Interviewer: The target is a bacterial MarR-family transcriptional regulator: MEEPPNELAWAVHHLATAAAEVDAATARRMGLSAGDFLALKHLMVAEEPIGPVELGRLLGLTSGAATGLVDRLQRAGWVDRAPHPGDRRRQVLTATPRTTEAVLAELHPLAGDIARVSAALPAEHRRLVIDVLHDLARLHRRRTGEGRSSDRAKVE

The starting nanobody, numbered sequentially rather than by an antibody scheme, is: QVQLVESGGGVVQPGRSLRLSCAASGSISSFLLMGWYRQAPGKQRELVASITRGLGSTNYADSVKGRFTISRDNSKNTMYLQMNSLKPEDTAVYYCYAIRLPRGGLLLLAYNRYWGQGTQVTVSS

Predicted starting complex, target first:
């Protein structure tokens, strides 16, 4: 006997799909290819500076392709270069204020809409929704292999 | 939670300098962007200066270019605004702010913004 469809699993699928669609639309509105936007996202989320070599590795690019990508992004004002603080022979990259401002402008309307959805919930329901979403994210991360013992503490 | 605490405001004469500080309760190296807004009485809040993490790329309002310098010291979890050649038009409450992206993943769908309480800067003869 098959179980009925799990409505929560379907809701997760639709949210994940919608999130991916927003991301793709953001790249298009910024006039960026998916690859160029992916490069910017790596630079924006990195807590420590990364250079062109590491960026190329993250994108699966040859050294020449990575150089071309960085040059294009720098000419367009999306990326800056500087010497590495600890080794002046190395270059590091950062997303410029233009990049940061453009991405935040794209996020702002959705952030406002989510805030309105959140405000419509009683505090205890809001906590429940947040906890369930965190649990679901943890379950998904376990499927990537990152949920092994070394990563277990991050989710609990 | 992240707390931002401003200091360094005060009353000064035109042409003088002030240095504002914004101390964070957590590591500022994790903030995508930090900066300063100001609000004069009866006016809307306006961006003064911002600085990105990592290399510290900066942006300044036209009205302060050449006079103000934003910087940060990750080891002290503090951001600074050096304000030189102050003018009466610079009189305002100055607010520190910071932006953090969620950790993990490359879908940029949300962010957190944090504000300080504000510090008064008054430039008058």
């Amino acid at each position: 006997m098959e179980e009925p469809p799990n409505e929560l699993a379907w809701a997760v699928h639709h949210l994940a799909t919608a999130a991916a669609e927003v991301d793709a639309a953001t790249a298009r509105r910024m006039g960026l290819s998916a690859g160029d936007f992916l490069a910017l996202k790596h630079l924006m989320v990195a807590e420590e500076p990364i250079g062109p070599v590491e960026l190329g590795r993250l994108l699966g690019l040859t050294s020449g392709a990575a150089t071309g990508l960085v040059d294009r992004l720098q000419r367009a004002g999306w990326v800056d270069r500087a010497p590495h603080p600890g080794d002046r022979r190395r270059q590091v990259l950062t997303a410029t204020p233009r990049t940061t401002e453009a991405v935040l402008a794209e996020l702002h309307p959705l952030a406002g809409d989510i805030a309105r959805v959140s405000a419509a919930l009683p505090a205890e329901h809001r906590r429940l929704v947040i906890d369930v979403l965190h649990d679901l994210a943890r379950l998904h991360r376990r499927r990537t292999g990152e949920g092994r013992s070394s990563d277990r503490a991050k989710v609990e | 939670q992240v707390q931002l605490v401003e200091s360094g405001g005060g009353v000064v004469q035109p042409g003088r300098s002030l240095r504002l500080s914004c101390a964070a309760s957590g590591s500022i190296s994790s903030f995508l962007l930090m900066g300063w807004y100001r609000q004069a009485p009866g006016k809307q809040r306006e961006l003064v200066a911002s600085i990105t993490r990592g290399l510290g790329s900066t942006n300044y309002a036209d009205s302060v270019k050449g006079r103000f310098t934003i910087s940060r010291d990750n080891s002290k979890n503090t951001m600074y605004l050096q304000m030189n050649s102050l003018k009466p038009e610079d009189t305002a409450v100055y607010y520190c702010y910071a932006i953090r992206l969620p950790r993990g993943g490359l879908l940029l769908l949300a962010y957190n913004r944090y504000w300080g309480q504000g510090t008064q800067v008054t430039v008058s003869s």

How does it sit?

Designer: The complexes are modelled, so every structure and binding outcome is a prediction. CDR3 lays leucines and Y111 against the target's helices, and CDR1 touches target M44 and T100. CDR2 reaches the strands and loops, where binder R53 hydrogen-bonds to the backbone of target M44, V45 and A46.

Interviewer: Does the binder swap Y111->Q enhance binding?

Designer: No, predicted binding is diminished. The tyrosine lies against target L104 and L107 and hydrogen-bonds to H108. Glutamine only grazes target A111 and A115, and the pose shifts. The start remains our reference, the best design so far.

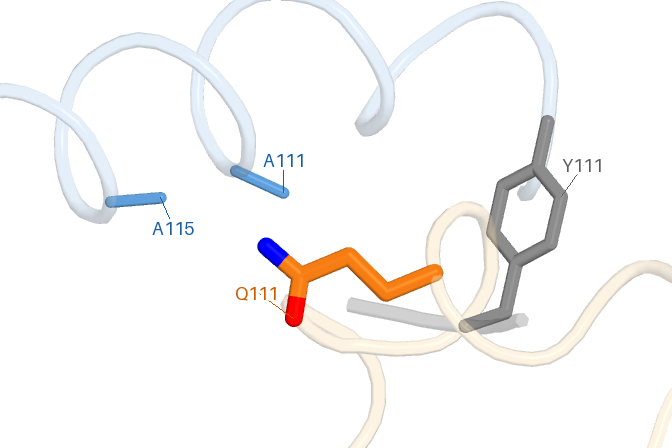
Y111->Q near target A111 and A115, with the old binder laid onto the new pose (old side chain gray, new orange, target blue). Here and below, any dashes link polar atoms that lie close in one sampled model; the text goes by what most predictions agree on, which may be fewer bonds.

Interviewer: Can I order T52->F, R53->I and L106->D together without losing binding?

Designer: No, binding likely drops sharply. No reliable pose emerges. Isoleucine cannot make R53's side-chain hydrogen bonds, phenylalanine adds bulk by target P97, and aspartate puts charge where leucine meets target L38, K41 and H42. Any could be responsible.

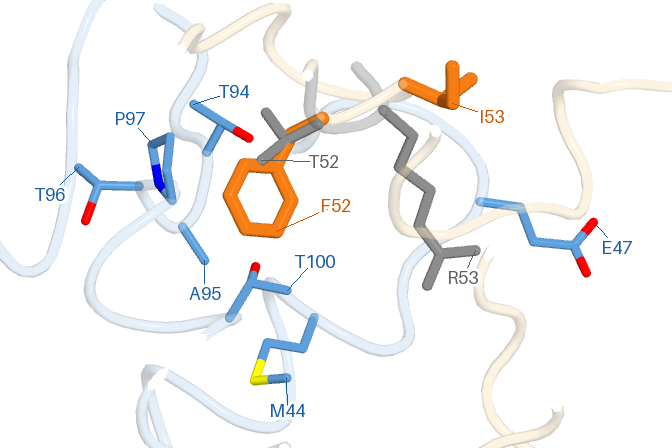
T52->F and R53->I laid onto the earlier pose, near target M44, E47, T94 to P97 and T100.

Interviewer: Does S29->G reduce binding?

Designer: No, predicted binding holds. This CDR1 serine only brushes target E47, so there seems little to lose. The reference stays.

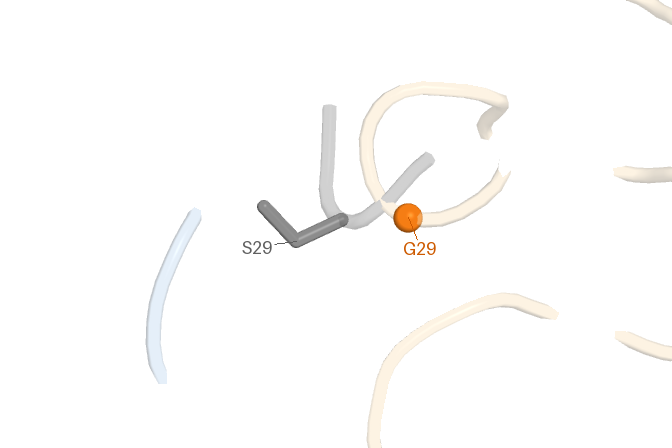
S29->G, with no target residue close enough to draw.

Interviewer: What would you anticipate from S29->F with L109->Y?

Designer: Essentially no predicted change. F29 finds no lasting contact, while binder position 109 trades target A19 for L110 and I114, perhaps an even hydrophobic exchange. Neither swap is kept.

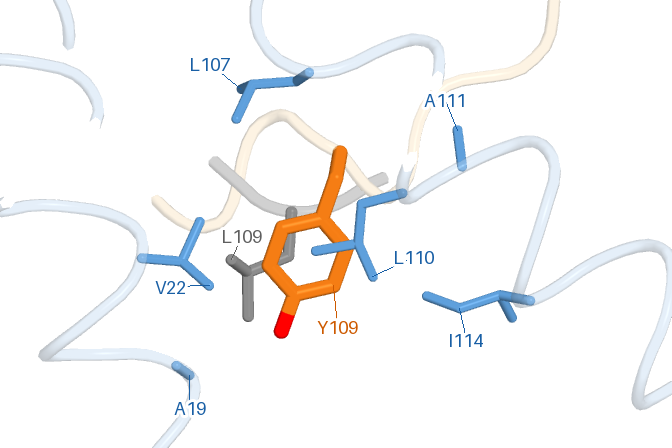
L109->Y among target A19, V22, L107, L110, A111 and I114.

Interviewer: Summarise the consequence of Y111->H.

Designer: Reduced binding in the model. Like glutamine, histidine gives up the contacts with target L104, L107 and H108, and the pose moves. A smaller, polar ring apparently cannot match tyrosine's reach and packing, so Y111 stays.

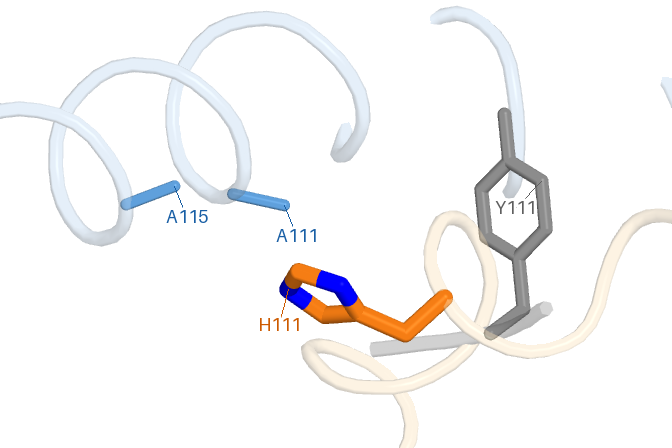
Y111->H near target A111 and A115, with the old binder laid onto the new pose.

Interviewer: With R53->K and Y111->R, is binding tighter or looser?

Designer: Far looser than the reference, by prediction, with no dependable pose. Lysine keeps the charge but lacks arginine's broad hydrogen-bonding head. Replacing Y111 is already costly alone, though, so lysine's share is unclear.

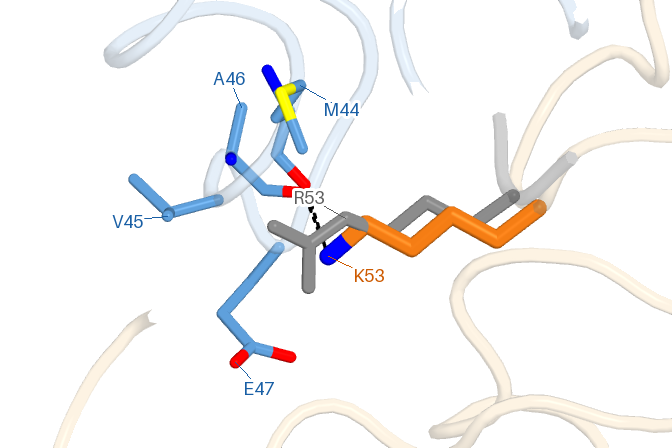
R53->K beside target M44, V45, A46 and E47.

Interviewer: Do L32->K and L109->I together enhance binding?

Designer: No, predicted binding is essentially unaltered. K32 leaves target T100 but hydrogen-bonds to the backbone of L43 and M44, while binder R53 loses some of its own backbone bonds. I109 moves from target A19 to A111 and I114. Gains and losses may cancel, and the reference stands.

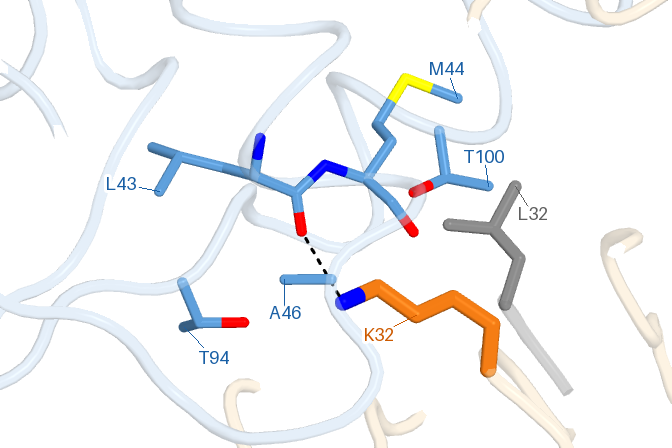
L32->K near target L43, M44, A46, T94 and T100.

Interviewer: Can I order R103->S without worrying?

Designer: Yes, binding should hold steady. The salt bridge to target E47 disappears, which suggests it contributes little, perhaps because water competes for those charges. With no gain, R103 stays.

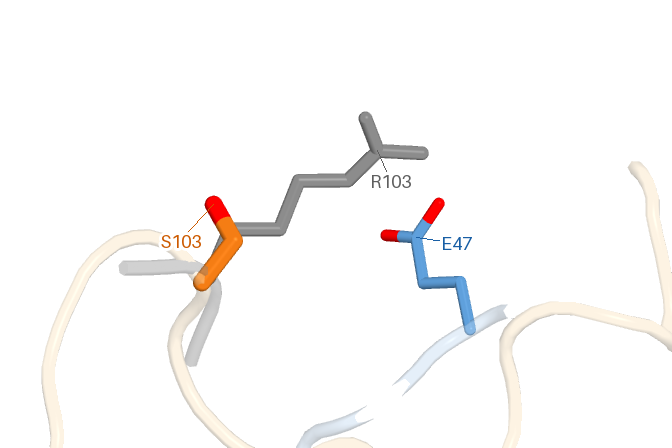
R103->S near target E47.

Interviewer: Does L55->V reduce binding?

Designer: No, it increases predicted binding. The shorter, branched side chain keeps target A82, V92 and T94, drops R81 and L93, and picks up P85. Elsewhere, binder L33 and Y97 now reach target E101. Valine may let CDR2 settle more comfortably against the strands. This becomes the reference.

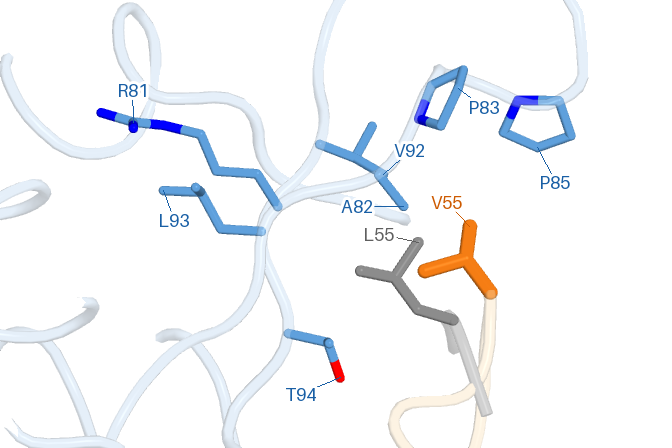
L55->V among target R81, A82, P83, P85 and V92 to T94.

Interviewer: What do you expect from R53->Q with A110->L?

Designer: A steep predicted decline, and no trustworthy pose. Glutamine may be too short for arginine's backbone partners, or leucine may crowd a spot where alanine just skims target L107. The trial cannot separate them, and both are dropped.

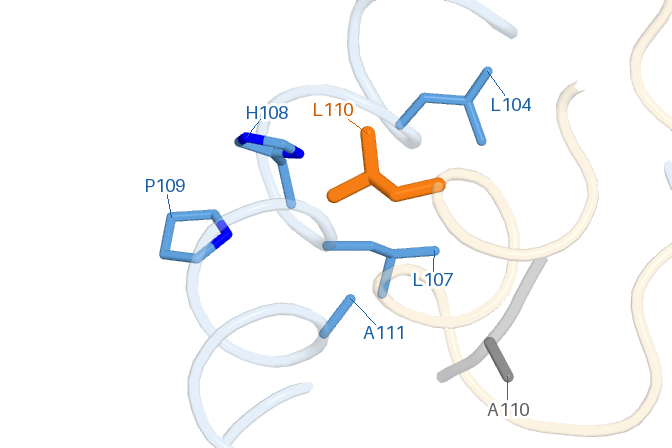
A110->L laid onto the earlier pose, near target L104, L107, H108, P109 and A111.

Interviewer: Sum up N59->S with L109->S.

Designer: Unaltered binding in the prediction, although the pose shifts. S59 still rests on target P97. S109 loses target A19, so even a large hydrophobic side chain seems optional there. The reference is unchanged.

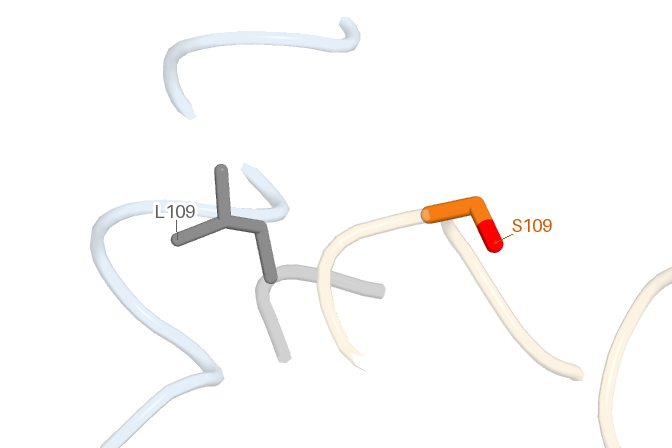
L109->S, with the old binder laid onto the new pose and no target residue close enough to draw.

Interviewer: Do S57->K, N59->R and R103->H make binding tighter or looser?

Designer: Looser, in the model. K57 and R59 form salt bridges with target D80 and E101, while H103 gives up the one with E47. Binder T52 loses its hold on target T94 and T96, and V55 leaves V92. The long side chains may displace their neighbours, so matching charges need not pay. None is kept.

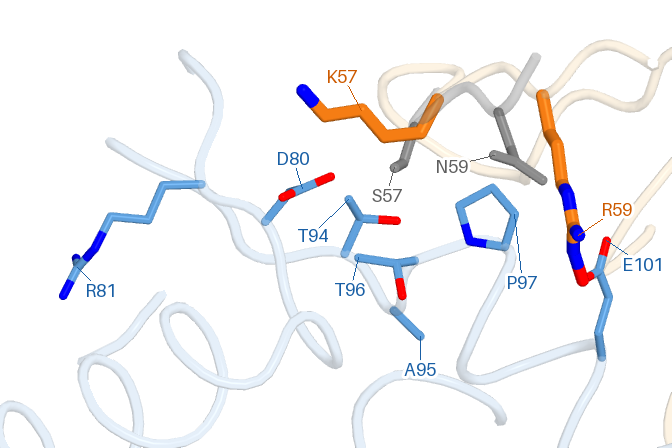
S57->K and N59->R near target D80, R81, T94 to P97 and E101.

Interviewer: Is binding enhanced by L32->I with Y97->D?

Designer: Yes, predicted binding is enhanced. I32 keeps target T100 but leaves M44, D97 loses tyrosine's hydrogen bond to target E101, and binder L109 gains target V22. These contacts do not really explain the improvement, and neither swap can claim it alone. Both enter the reference.

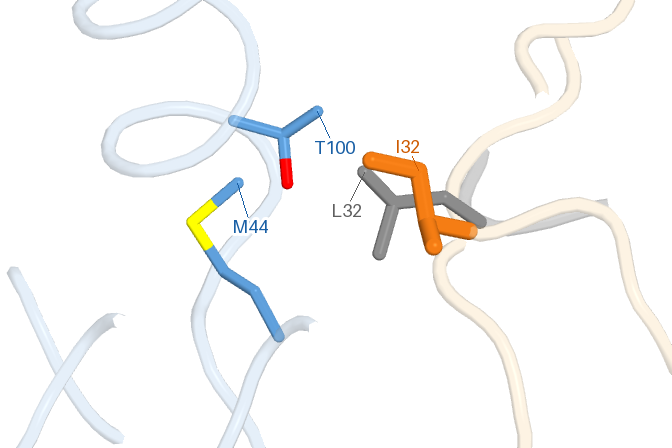
L32->I beside target M44 and T100.

Interviewer: Can I safely order S57->Y?

Designer: No, binding likely drops. Tyrosine still hydrogen-bonds to target D80 and adds contact with T96 and P97, but binder L33 and T52 lose P97, and I32 loses T100. As with lysine, bulk here seems to push neighbours away. Serine stays.

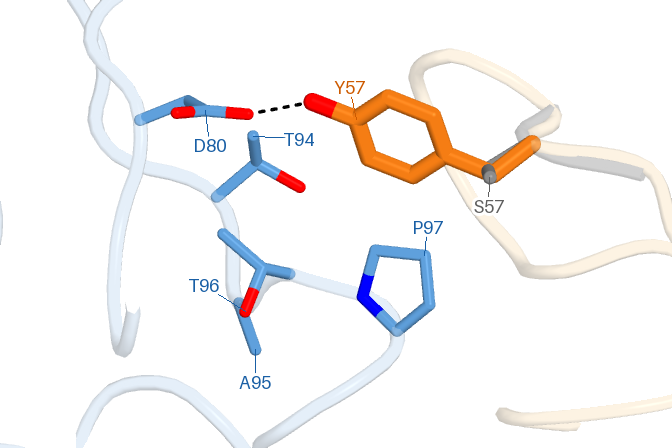
S57->Y near target D80 and T94 to P97, with the old binder laid onto the new pose.

Interviewer: Does R53->E with N59->S reduce binding?

Designer: Yes, the model says it does. Glutamate cannot donate hydrogen bonds to the backbone carbonyls of target M44 to A46, and it brings negative charge near E47. S59 keeps target P97 and was tolerated in an earlier pairing, so suspicion falls on E53. The reference stays.

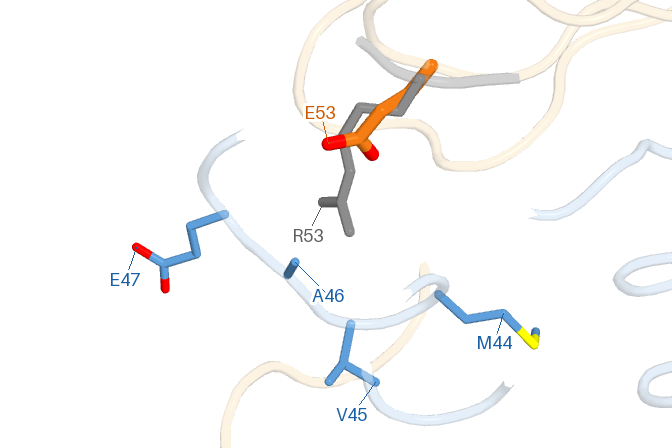
R53->E beside target M44, V45, A46 and E47.

Interviewer: What would you anticipate from L33->M, G54->H and N59->A?

Designer: A predicted improvement. Where glycine has no lasting contact, H54 hydrogen-bonds to the backbone of target A46 and lies along E47, E48 and P49. M33 adds target E101 to P97 and T100, and A59 keeps P97. Histidine's new surface is a plausible contributor, but the swaps arrive together. All are kept.

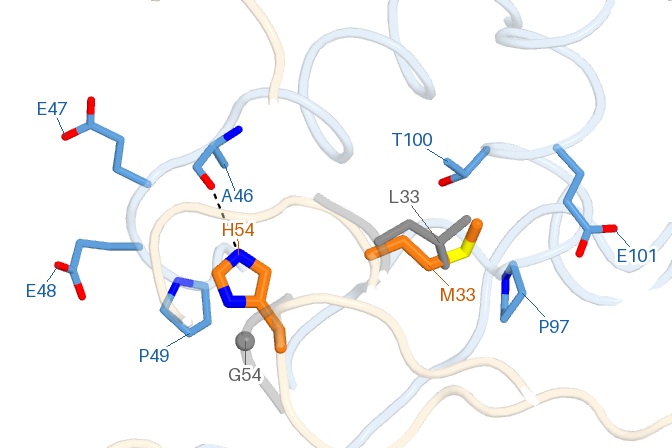
L33->M and G54->H near target A46 to P49, P97, T100 and E101.

Interviewer: Which design is best overall?

Designer: That last one, carrying L32->I, L33->M, G54->H, L55->V, N59->A and Y97->D. Its interface is modelled with confidence, and it is predicted to bind far better than the start: QVQLVESGGGVVQPGRSLRLSCAASGSISSFIMMGWYRQAPGKQRELVASITRHVGSTAYADSVKGRFTISRDNSKNTMYLQMNSLKPEDTAVYYCDAIRLPRGGLLLLAYNRYWGQGTQVTVSS

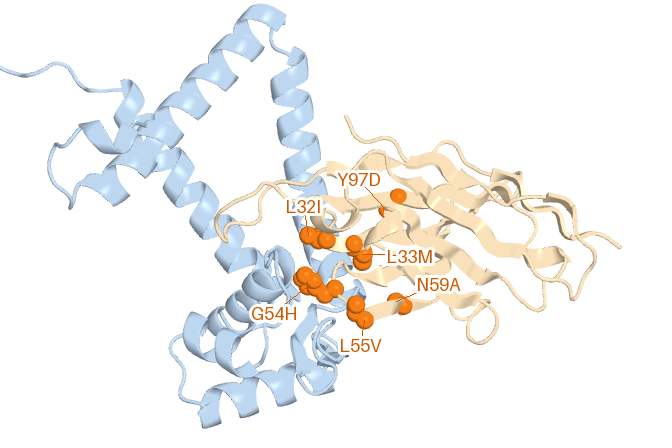
The final complex, with the target pale blue, the binder pale orange and side chains that differ from the start as orange spheres.

Interviewer: What does this target want from a binder?

Designer: The predictions favor tyrosine at binder 111, against target L104, L107 and H108, and hydrogen-bond donors for the backbone around target M44 to A46, supplied by R53 and H54. Every variant lacking R53 fares worse, though each also carries other swaps. CDR3 leucines 106 to 108 cover the helices around target K41 and A19, but none is tested alone.

Along the strands and target P97, compact side chains are favored: valine at binder 55, serine at 57 and something small at 59. Hydrophobic residues at 32 and 33 sit against target T100. Binder positions 29, 103 and 109 look tolerant. Avoid bulk at 57, acid at 53, polar replacements for Y111, and salt bridges that come at the expense of neighbouring contacts.